A surface that mixes carboxylates with nonpolar side chains poses an awkward problem: a binder has to cover the greasy patches without stripping water from the acids and leaving them unpartnered. The target here, an MmcQ/YjbR family DNA-binding protein from Micromonospora, presented such a site, built from helices and neighbouring loops.

Target sequence: MISIRSTIADPTPATPGHPDRAGPMAGVNLAYRREVASWDDVRRIALGLPETSERPSYDGVAAWRVKDKPFVWERPLRGKELQDLGPAAPEGPILGVRVADLGVKEALLADEPDRFFTTPHFDGYPSVLVRLDRVDVAELTELIVEAWYARAPKRLAAAYQPQTAPPEAER

Starting minibinder, 69 residues: MVRWDDLSPEAKEEAKKFAYEQLGPDLAKWFISKGGNFELLLQKVMGADSDTSVAVLFVRRKLRELAKR

Folding the sequences together gives this model.
């Protein structure tokens, strides 16, 4: 089942984001169906990393920054991009993410074009656009952590102590 | 993040073989010794060349696929 349930105190306009019919899911192992990622998940994950903050971009959309450099951000398509893409323009929430380099960008775009895309605005930049309603929270976490590592100053990233089980000798 | 300890024994063996193929023996051995901790792998390879960064991406995706089995 692919459902997003908002439990925040502020009312969220009721726009069903996903089919809530049960028929096509017969025989599917729903234990693998995780909730689709939300902006609250982006905020929680991004702000859980060291030296991060939320400060909107000039045009008022959300941006998360490490040492004031954006590593993930809200990126609605602009009027020109909507015109250029026409009916093919992705619908739904779009997350911009910094990636390690252009090679990683190319790999994501080639292997998972239903989740990752780009526009001419981003040509030559190591950033990809993510269809947020096409990733689960586990994938989102990996993307945000990778973006943070790509953007954080090297000294900060080297000092970060990720949550791990206590090491066993020479495991 | 995918937890190494949640993978089945068959999935762990497949993940190890894939990590050796993608990361090469030294980095794969190190990664496995850290319990398959992806955040530590990212930290280890910061600033590496594009081939290494792409290999890390592929290992991450493989582990996610294996965790769904």
């Amino acid at each position: 089942m692919i459902s997003i349930r908002s439990t925040i105190a502020d009312p969220t306009p009721a726009t069903p984001g996903h089919p809530d019919r049960a028929g096509p899911m017969a025989g599917v192992n729903l234990a693998y169906r995780r909730e689709v990622a939300s902006w609250d998940d982006v905020r929680r994950i991004a702000l859980g990393l060291p030296e991060t903050s939320e400060r909107p971009s000039y045009d008022g959309v959300a941006a998360w920054r490490v040492k004031d450099k954006p590593f993930v951000w809200e990126r609605p398509l602009r009027g020109k991009e909507l015109q250029d893409l026409g009916p093919a323009a992705p619908e739904g929430p779009i997350l911009g993410v910094r990636v390690a380099d252009l090679g990683v960008k190319e790999a994501l775009l080639a292997d998972e074009p239903d989740r990752f895309f780009t526009t001419p605005h981003f040509d030559g930049y190591p950033s990809v656009l993510v269809r947020l309603d096409r990733v689960d929270v586990a994938e989102l976490t990996e993307l945000i952590v990778e973006a943070w590592y790509a953007r954080a100053p090297k000294r900060l990233a080297a000092a970060y102590q990720p949550q791990t089980a206590p090491p066993e000798a020479e495991r | 993040m995918v937890r190494w300890d949640d993978l089945s024994p068959e999935a762990k063996e497949e993940a190890k073989k894939f990590a050796y193929e993608q990361l090469g023996p030294d980095l794969a051995k190190w990664f496995i010794s850290k319990g398959g901790n992806f955040e530590l792998l990212l930290q280890k390879v910061m600033g590496a060349d594009s081939d290494t960064s792409v290999a890390v991406l592929f290992v991450r995706r493989k582990l996610r696929e294996l965790a769904k089995r």

However plausible they seem, all structures and binding effects described here were computed, not measured.

In the starting model, binder helix 3 lay against target Val145, Glu146, Tyr149 and the stretch from Ala157 to Pro162. Helix 4 covered target Val104, Ala107 and Leu108, and offered arginines to acids including Asp111, Glu112 and Glu142. Each mutant was built on, and compared with, the best design so far, called the reference.

## Mutant 1: Leu42Tyr

Binder Leu42, on helix 3, rested against target Val145, Glu146 and Tyr149. Computationally, the binder carrying Leu42Tyr bound far less favorably than the reference, and the substitution was dropped. The mutant could not be placed reliably on the target, so its contacts were unknown. A rigid phenol ring may have fitted poorly in a space that suited the smaller, branched leucine.

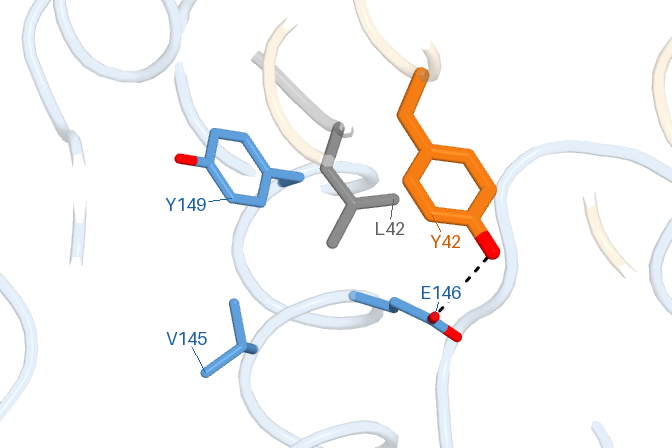
Leu42Tyr, with the old side chain in gray, the new one in orange, and target Val145, Glu146 and Tyr149 in blue. Dashes in these pictures mark polar contacts in a single prediction; some don't hold up in repeat predictions, and the text doesn't count them.

## Mutant 2: Gln43Met

Next along helix 3, Gln43 touched target Tyr149 and Ala158 and hydrogen-bonded to the backbone of Ala157, Ala158 and Tyr160. With Gln43Met, binding was expected to fall steeply relative to the reference, so glutamine stayed. No trustworthy complex emerged. Methionine has a similar reach but no amide, and the loss of those hydrogen bonds was the likely cause.

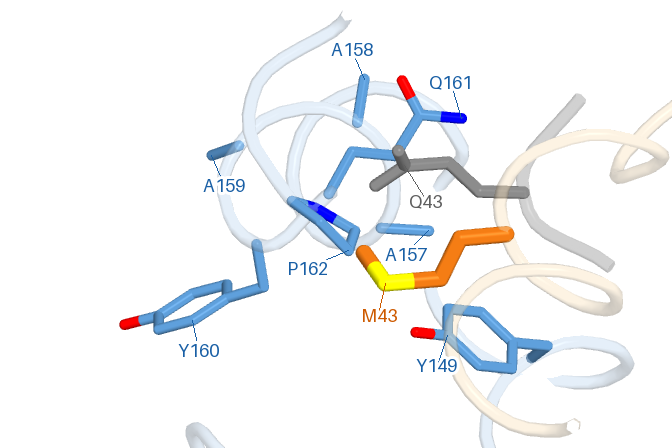
Gln43Met beside target Tyr149 and the stretch from Ala157 to Pro162.

## Mutant 3: Lys34His and Asp49His

Binder Lys34, on helix 2, had no lasting contact with the target, while Asp49, in the loop before helix 4, only grazed target Asp101. The predicted affinity of the double histidine mutant showed a large decline from the reference, and neither substitution was kept. Its position on the target was uncertain. The original contacts did not explain the loss, and the two substitutions could not be told apart in their effects.

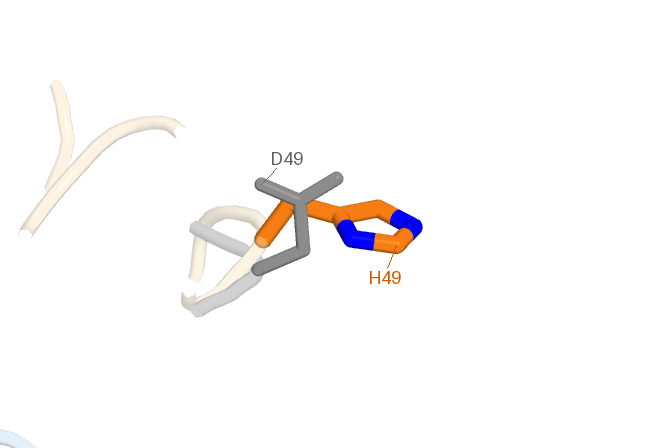
Asp49His laid onto the reference pose, with no target residue near enough to be drawn.

## Mutant 4: Lys68Leu

Lys68 sat at the end of binder helix 4, with no regular partner on the target. Against the reference, Lys68Leu was predicted to bind much more weakly, and it was discarded. The model gave no dependable bound structure. Removing a positive charge might have lessened attraction to an acidic site, but no direct contact accounted for the result.

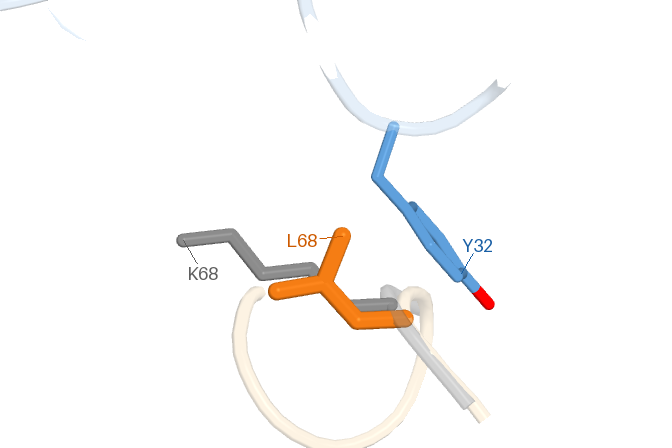
Lys68Leu superimposed on the reference pose, near target Tyr32.

## Mutant 5: Lys68Ala

Lys68Ala replaced the same unpartnered binder lysine with a small residue that favors helices. The computed outcome was a greatly destabilized complex, and the reference stood. Again the binding geometry was unresolved. Since alanine fared badly too, leucine's bulk was an unlikely explanation at this position.

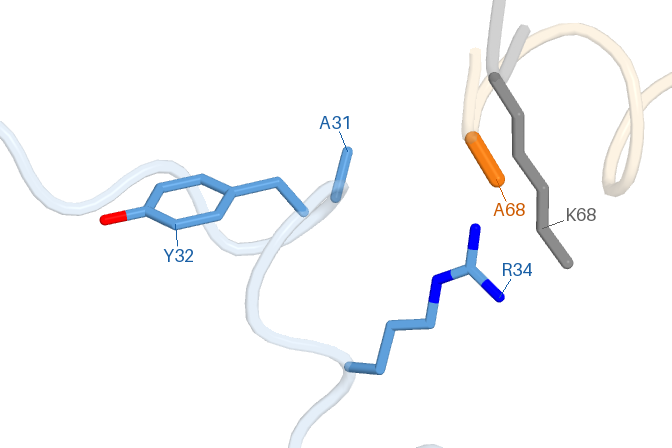
Lys68Ala with target Ala31, Tyr32 and Arg34.

## Mutant 6: Arg61His

Binder Arg61, on helix 4, lay against target Asp111 and Glu112 and formed salt bridges with them. For Arg61His, the prediction came down to far poorer binding, so arginine was retained. No new contacts could be assigned with confidence. Histidine is shorter and mostly uncharged at neutral pH, so it probably could not sustain the ion pairs.

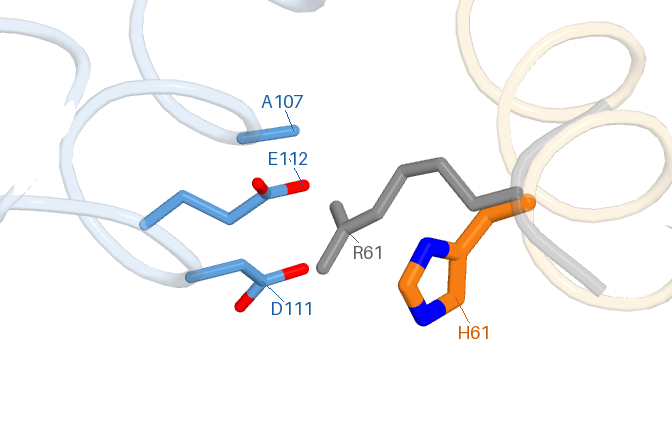
Arg61His overlaid on the reference pose, with target Ala107, Asp111 and Glu112.

## Mutant 7: Met1Val

Met1, in the binder's opening loop, leaned on target Glu142 and Val145. In the calculation, the binder carrying Met1Val bound less favorably than the reference and was set aside, though the loss was milder than the preceding ones. Its placement was unreliable. Valine, short and branched near the backbone, may have failed to reach the surface that methionine covered.

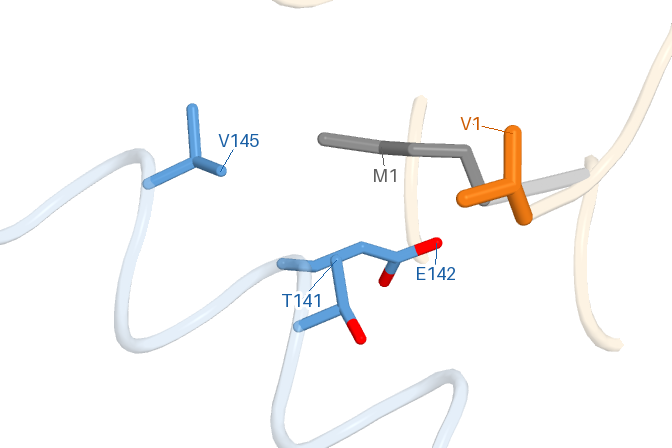
Met1Val laid onto the reference pose, with target Thr141, Glu142 and Val145.

## Mutant 8: Ile32Asp and Arg61Lys

Ile32, on binder helix 2, made no persistent target contact, whereas Arg61 paired with target Asp111 and Glu112. Once Ile32Asp and Arg61Lys were introduced, binding was expected to decrease sharply, and both were abandoned. No well-defined complex was obtained. Lysine keeps the charge but lacks arginine's broad hydrogen-bonding group, and aspartate could have disturbed the binder's fold; either or both might have been responsible.

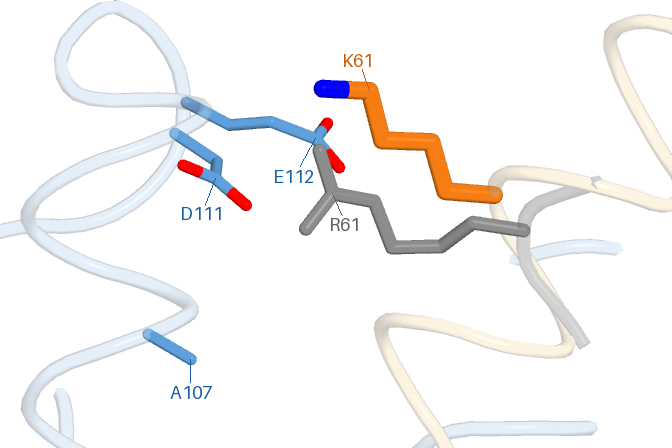
Arg61Lys superimposed on the reference pose, with target Ala107, Asp111 and Glu112.

## Mutant 9: Lys68Val

Lys68Val put a branched, nonpolar residue at the end of binder helix 4, where lysine had no steady hold on the target. Its modelled binding was much weaker than that of the reference, so lysine remained. The mutant found no convincing position. Leucine, alanine and valine all removed a charged, water-loving side chain, a possible common cause that the contacts could not confirm.

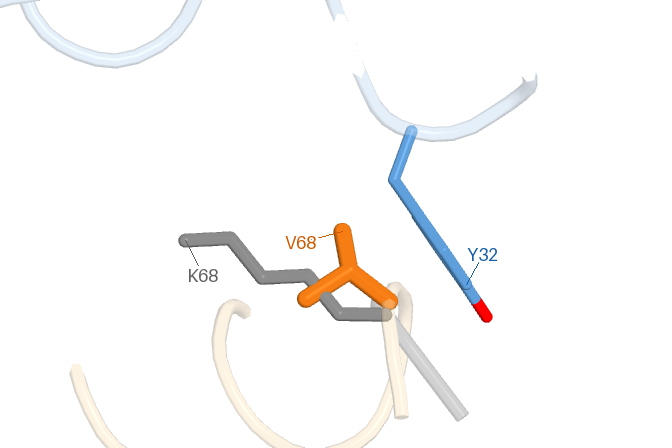
Lys68Val overlaid on the reference pose, near target Tyr32.

## Mutant 10: Gln43Arg

Gln43Arg exchanged the binder amide that bonded to the target backbone at Ala157, Ala158 and Tyr160 for a longer, charged group. The substitution was predicted to destabilize the complex severely and was not adopted. The bound arrangement remained in doubt. Arginine donates hydrogen bonds well, so this result, together with that for methionine, suggested a need for the particular size and bonding pattern of glutamine.

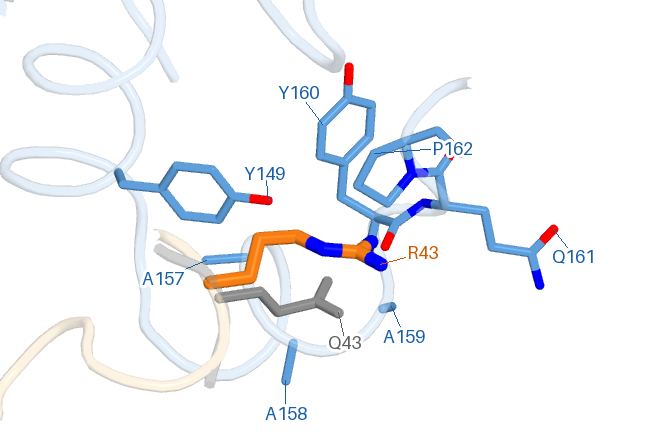
Gln43Arg laid onto the reference pose, with target Tyr149 and Ala157 through Pro162.

## Mutant 11: Leu57Tyr

Binder Leu57, on helix 4, made a nonpolar contact with target Leu108. The verdict on Leu57Tyr was greatly improved predicted binding, and this mutant became the reference.

Tyr57 still touched target Leu108, extended the packing to Ala107 and Asp111, and hydrogen-bonded to Asp111 and Glu112. Tyrosine probably suited this boundary because its ring could cover nonpolar surface while its hydroxyl met the adjoining acids. Contacts also shifted elsewhere. Binder Arg64 gained a salt bridge to target Glu112 while losing its bridge to Asp136 and its contact with Ala138, and binder Phe38 came away from target Glu146.

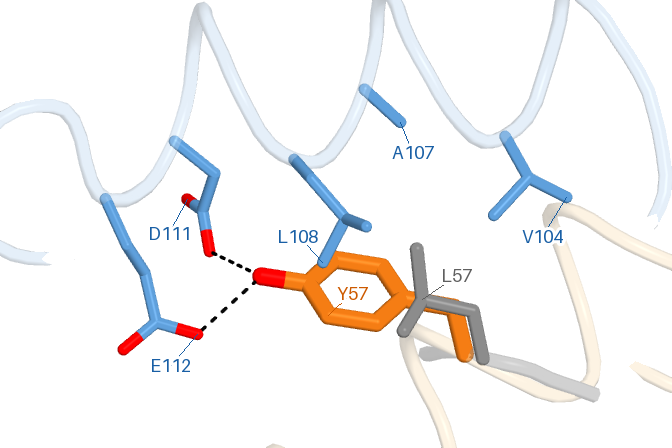
Leu57Tyr among target Val104, Ala107, Leu108, Asp111 and Glu112.

## Mutant 12: Leu40Phe and Arg64His

On binder helix 3, Leu40 touched target Pro162. On helix 4, Arg64 formed salt bridges with target Glu112, Glu139 and Glu142, but also lay near the like charge of target Arg115. Predicted affinity with Leu40Phe and Arg64His improved over the reference, and both were carried forward in the new reference.

Phe40 covered target Thr164 as well as Pro162. His64 nestled against target Ala138, Glu139 and Glu142, with a hydrogen bond to Glu142. The backbone at the binder's N-terminus also gained hydrogen bonds, from Met1 to the target Ala138 backbone and from Val2 to target Glu142. Broader packing, relief of charge repulsion or the better anchored terminus could each have helped, but neither substitution was tested alone.

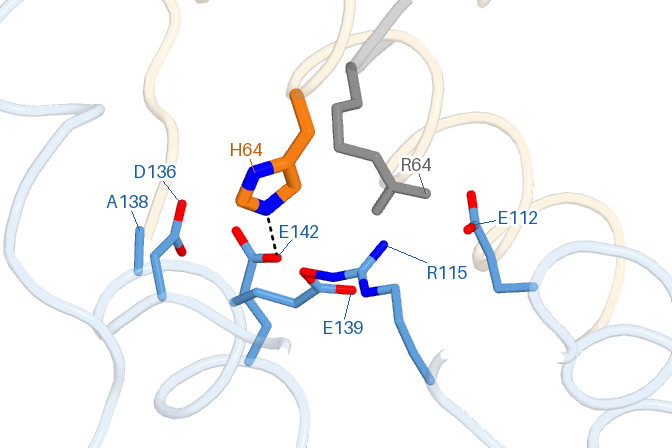
Arg64His with target Glu112, Arg115, Asp136, Ala138, Glu139 and Glu142.

## Mutant 13: Leu42Tyr

In the updated reference, binder Leu42 still sat against target Val145, Glu146 and Tyr149. Computationally, the binder carrying Leu42Tyr compared very unfavorably with this reference, and leucine was kept. The mutant had no reliable binding mode. The same result in two backgrounds pointed to a local problem with tyrosine's size or polarity.

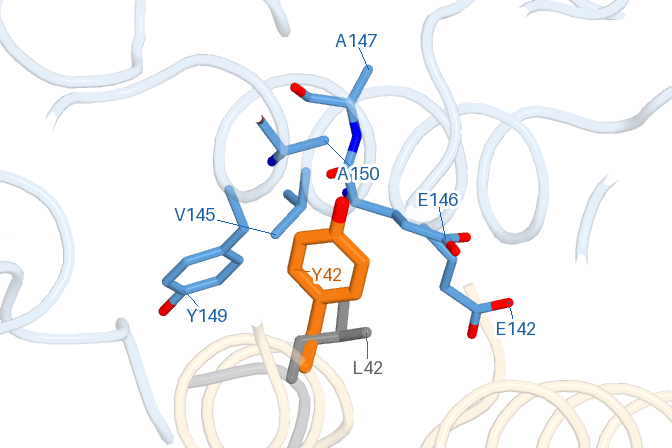
Leu42Tyr overlaid on the reference pose, with target residues including Val145, Glu146 and Tyr149.

## Mutant 14: Leu42Tyr and His64Arg

This mutant combined Leu42Tyr, facing target Val145, Glu146 and Tyr149, with His64Arg, which removed the binder histidine bonded to target Glu142. With both in place, binding was expected to drop far below that of the reference, and neither was kept.

Here the contacts could be read. Tyr42 touched the same target residues as leucine had, while Arg64 formed salt bridges with target Glu112 and Glu139 and again approached Arg115. Leu42Tyr alone had been enough for a large predicted loss, so the arginine's share was unclear, although it did not rescue the design. Keeping the same neighbours evidently did not guarantee an equally good fit.

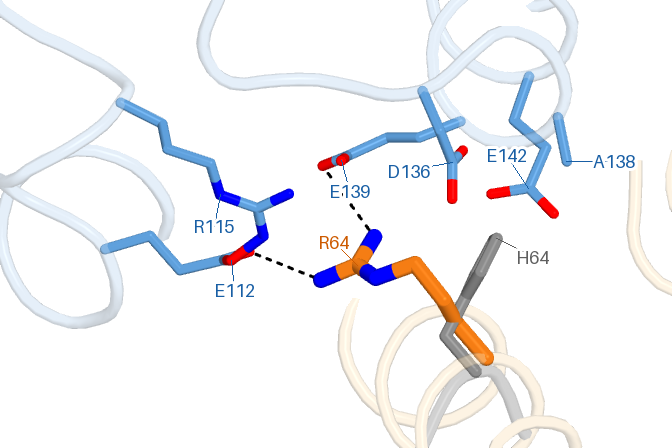
His64Arg with target Glu112, Arg115, Asp136, Ala138, Glu139 and Glu142.

## Mutant 15: Ala67Pro

Ala67, late in binder helix 4, only brushed target Asn29. The computed affinity of Ala67Pro declined steeply from the reference, so alanine stayed. No credible bound structure was available to explain this. Proline lacks the backbone NH needed for helical hydrogen bonding and may have distorted the end of the helix.

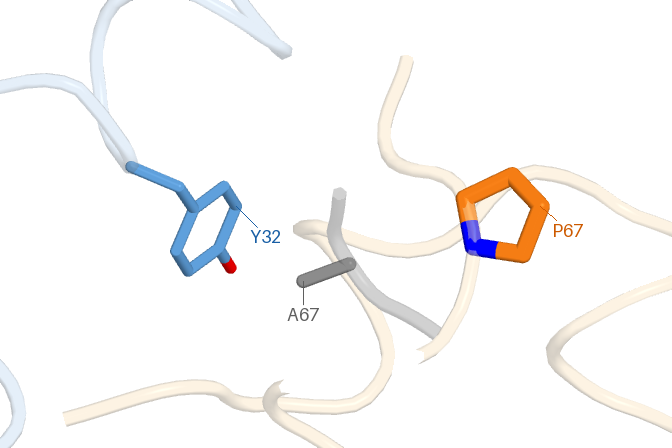
Ala67Pro superimposed on the reference pose, near target Tyr32.

## Mutant 16: Trp4Tyr and Leu42Tyr

Trp4, in the binder's opening loop, had no consistent target contact, while Leu42 lay on target Val145, Glu146 and Tyr149. Set against the reference, Trp4Tyr with Leu42Tyr was predicted to bind far more weakly, and the pair was rejected. The complex was too uncertain to inspect. Tyr42 was a sufficient suspect, and the effect of Trp4Tyr could not be separated from it.

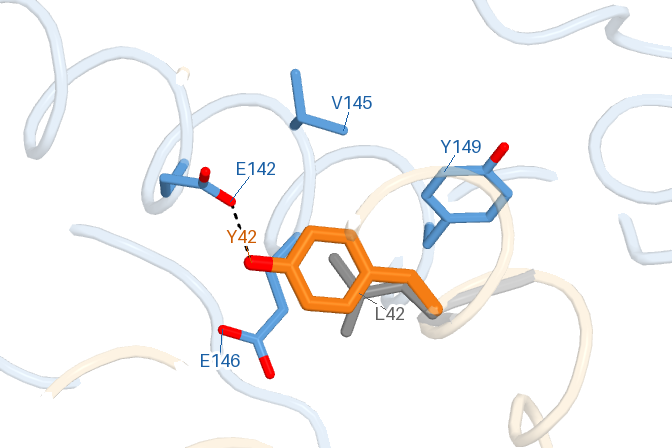
Leu42Tyr with target Glu142, Val145, Glu146 and Tyr149.

## What the target favored

The best design was mutant 12, which carried Leu40Phe, Leu57Tyr and Arg64His. It was predicted to bind far better than the starting design, and its interface was modelled with confidence.

Final sequence: MVRWDDLSPEAKEEAKKFAYEQLGPDLAKWFISKGGNFEFLLQKVMGADSDTSVAVYFVRRKLHELAKR

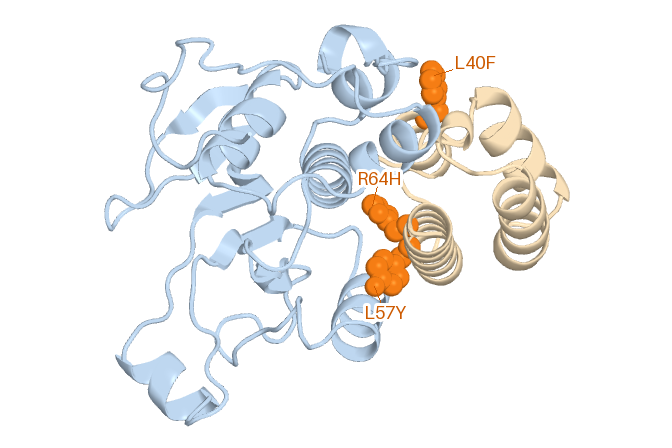
The whole final complex, with the target in pale blue, the binder in pale orange and the side chains that differ from the start as orange spheres.

On binder helix 4, the predictions favored a side chain at position 57 that could both pack and hydrogen-bond, as tyrosine did against target Ala107, Leu108 and Asp111. They also favored arginine at 61, paired with target Asp111. Histidine at 64, bonded to target Glu142, and phenylalanine at 40 on helix 3, over target Pro162 and Thr164, were supported only as a pair. Binder Ser50, Val54 and Arg60 supplied hydrogen bonding, nonpolar packing and ion pairing respectively, but were never varied.

On helix 3, the predictions favored the compact, nonpolar leucine at 42, against target Val145, Glu146 and Tyr149, and the glutamine amide at 43, bonded to the target backbone. At position 1, the long methionine was preferred to valine.

The choices to avoid, by the same predictions, were tyrosine at binder position 42, methionine or arginine at 43, histidine at 61, proline at 67, and leucine, alanine or valine in place of Lys68. Those last two positions showed that a residue with little direct contact was not necessarily free to change.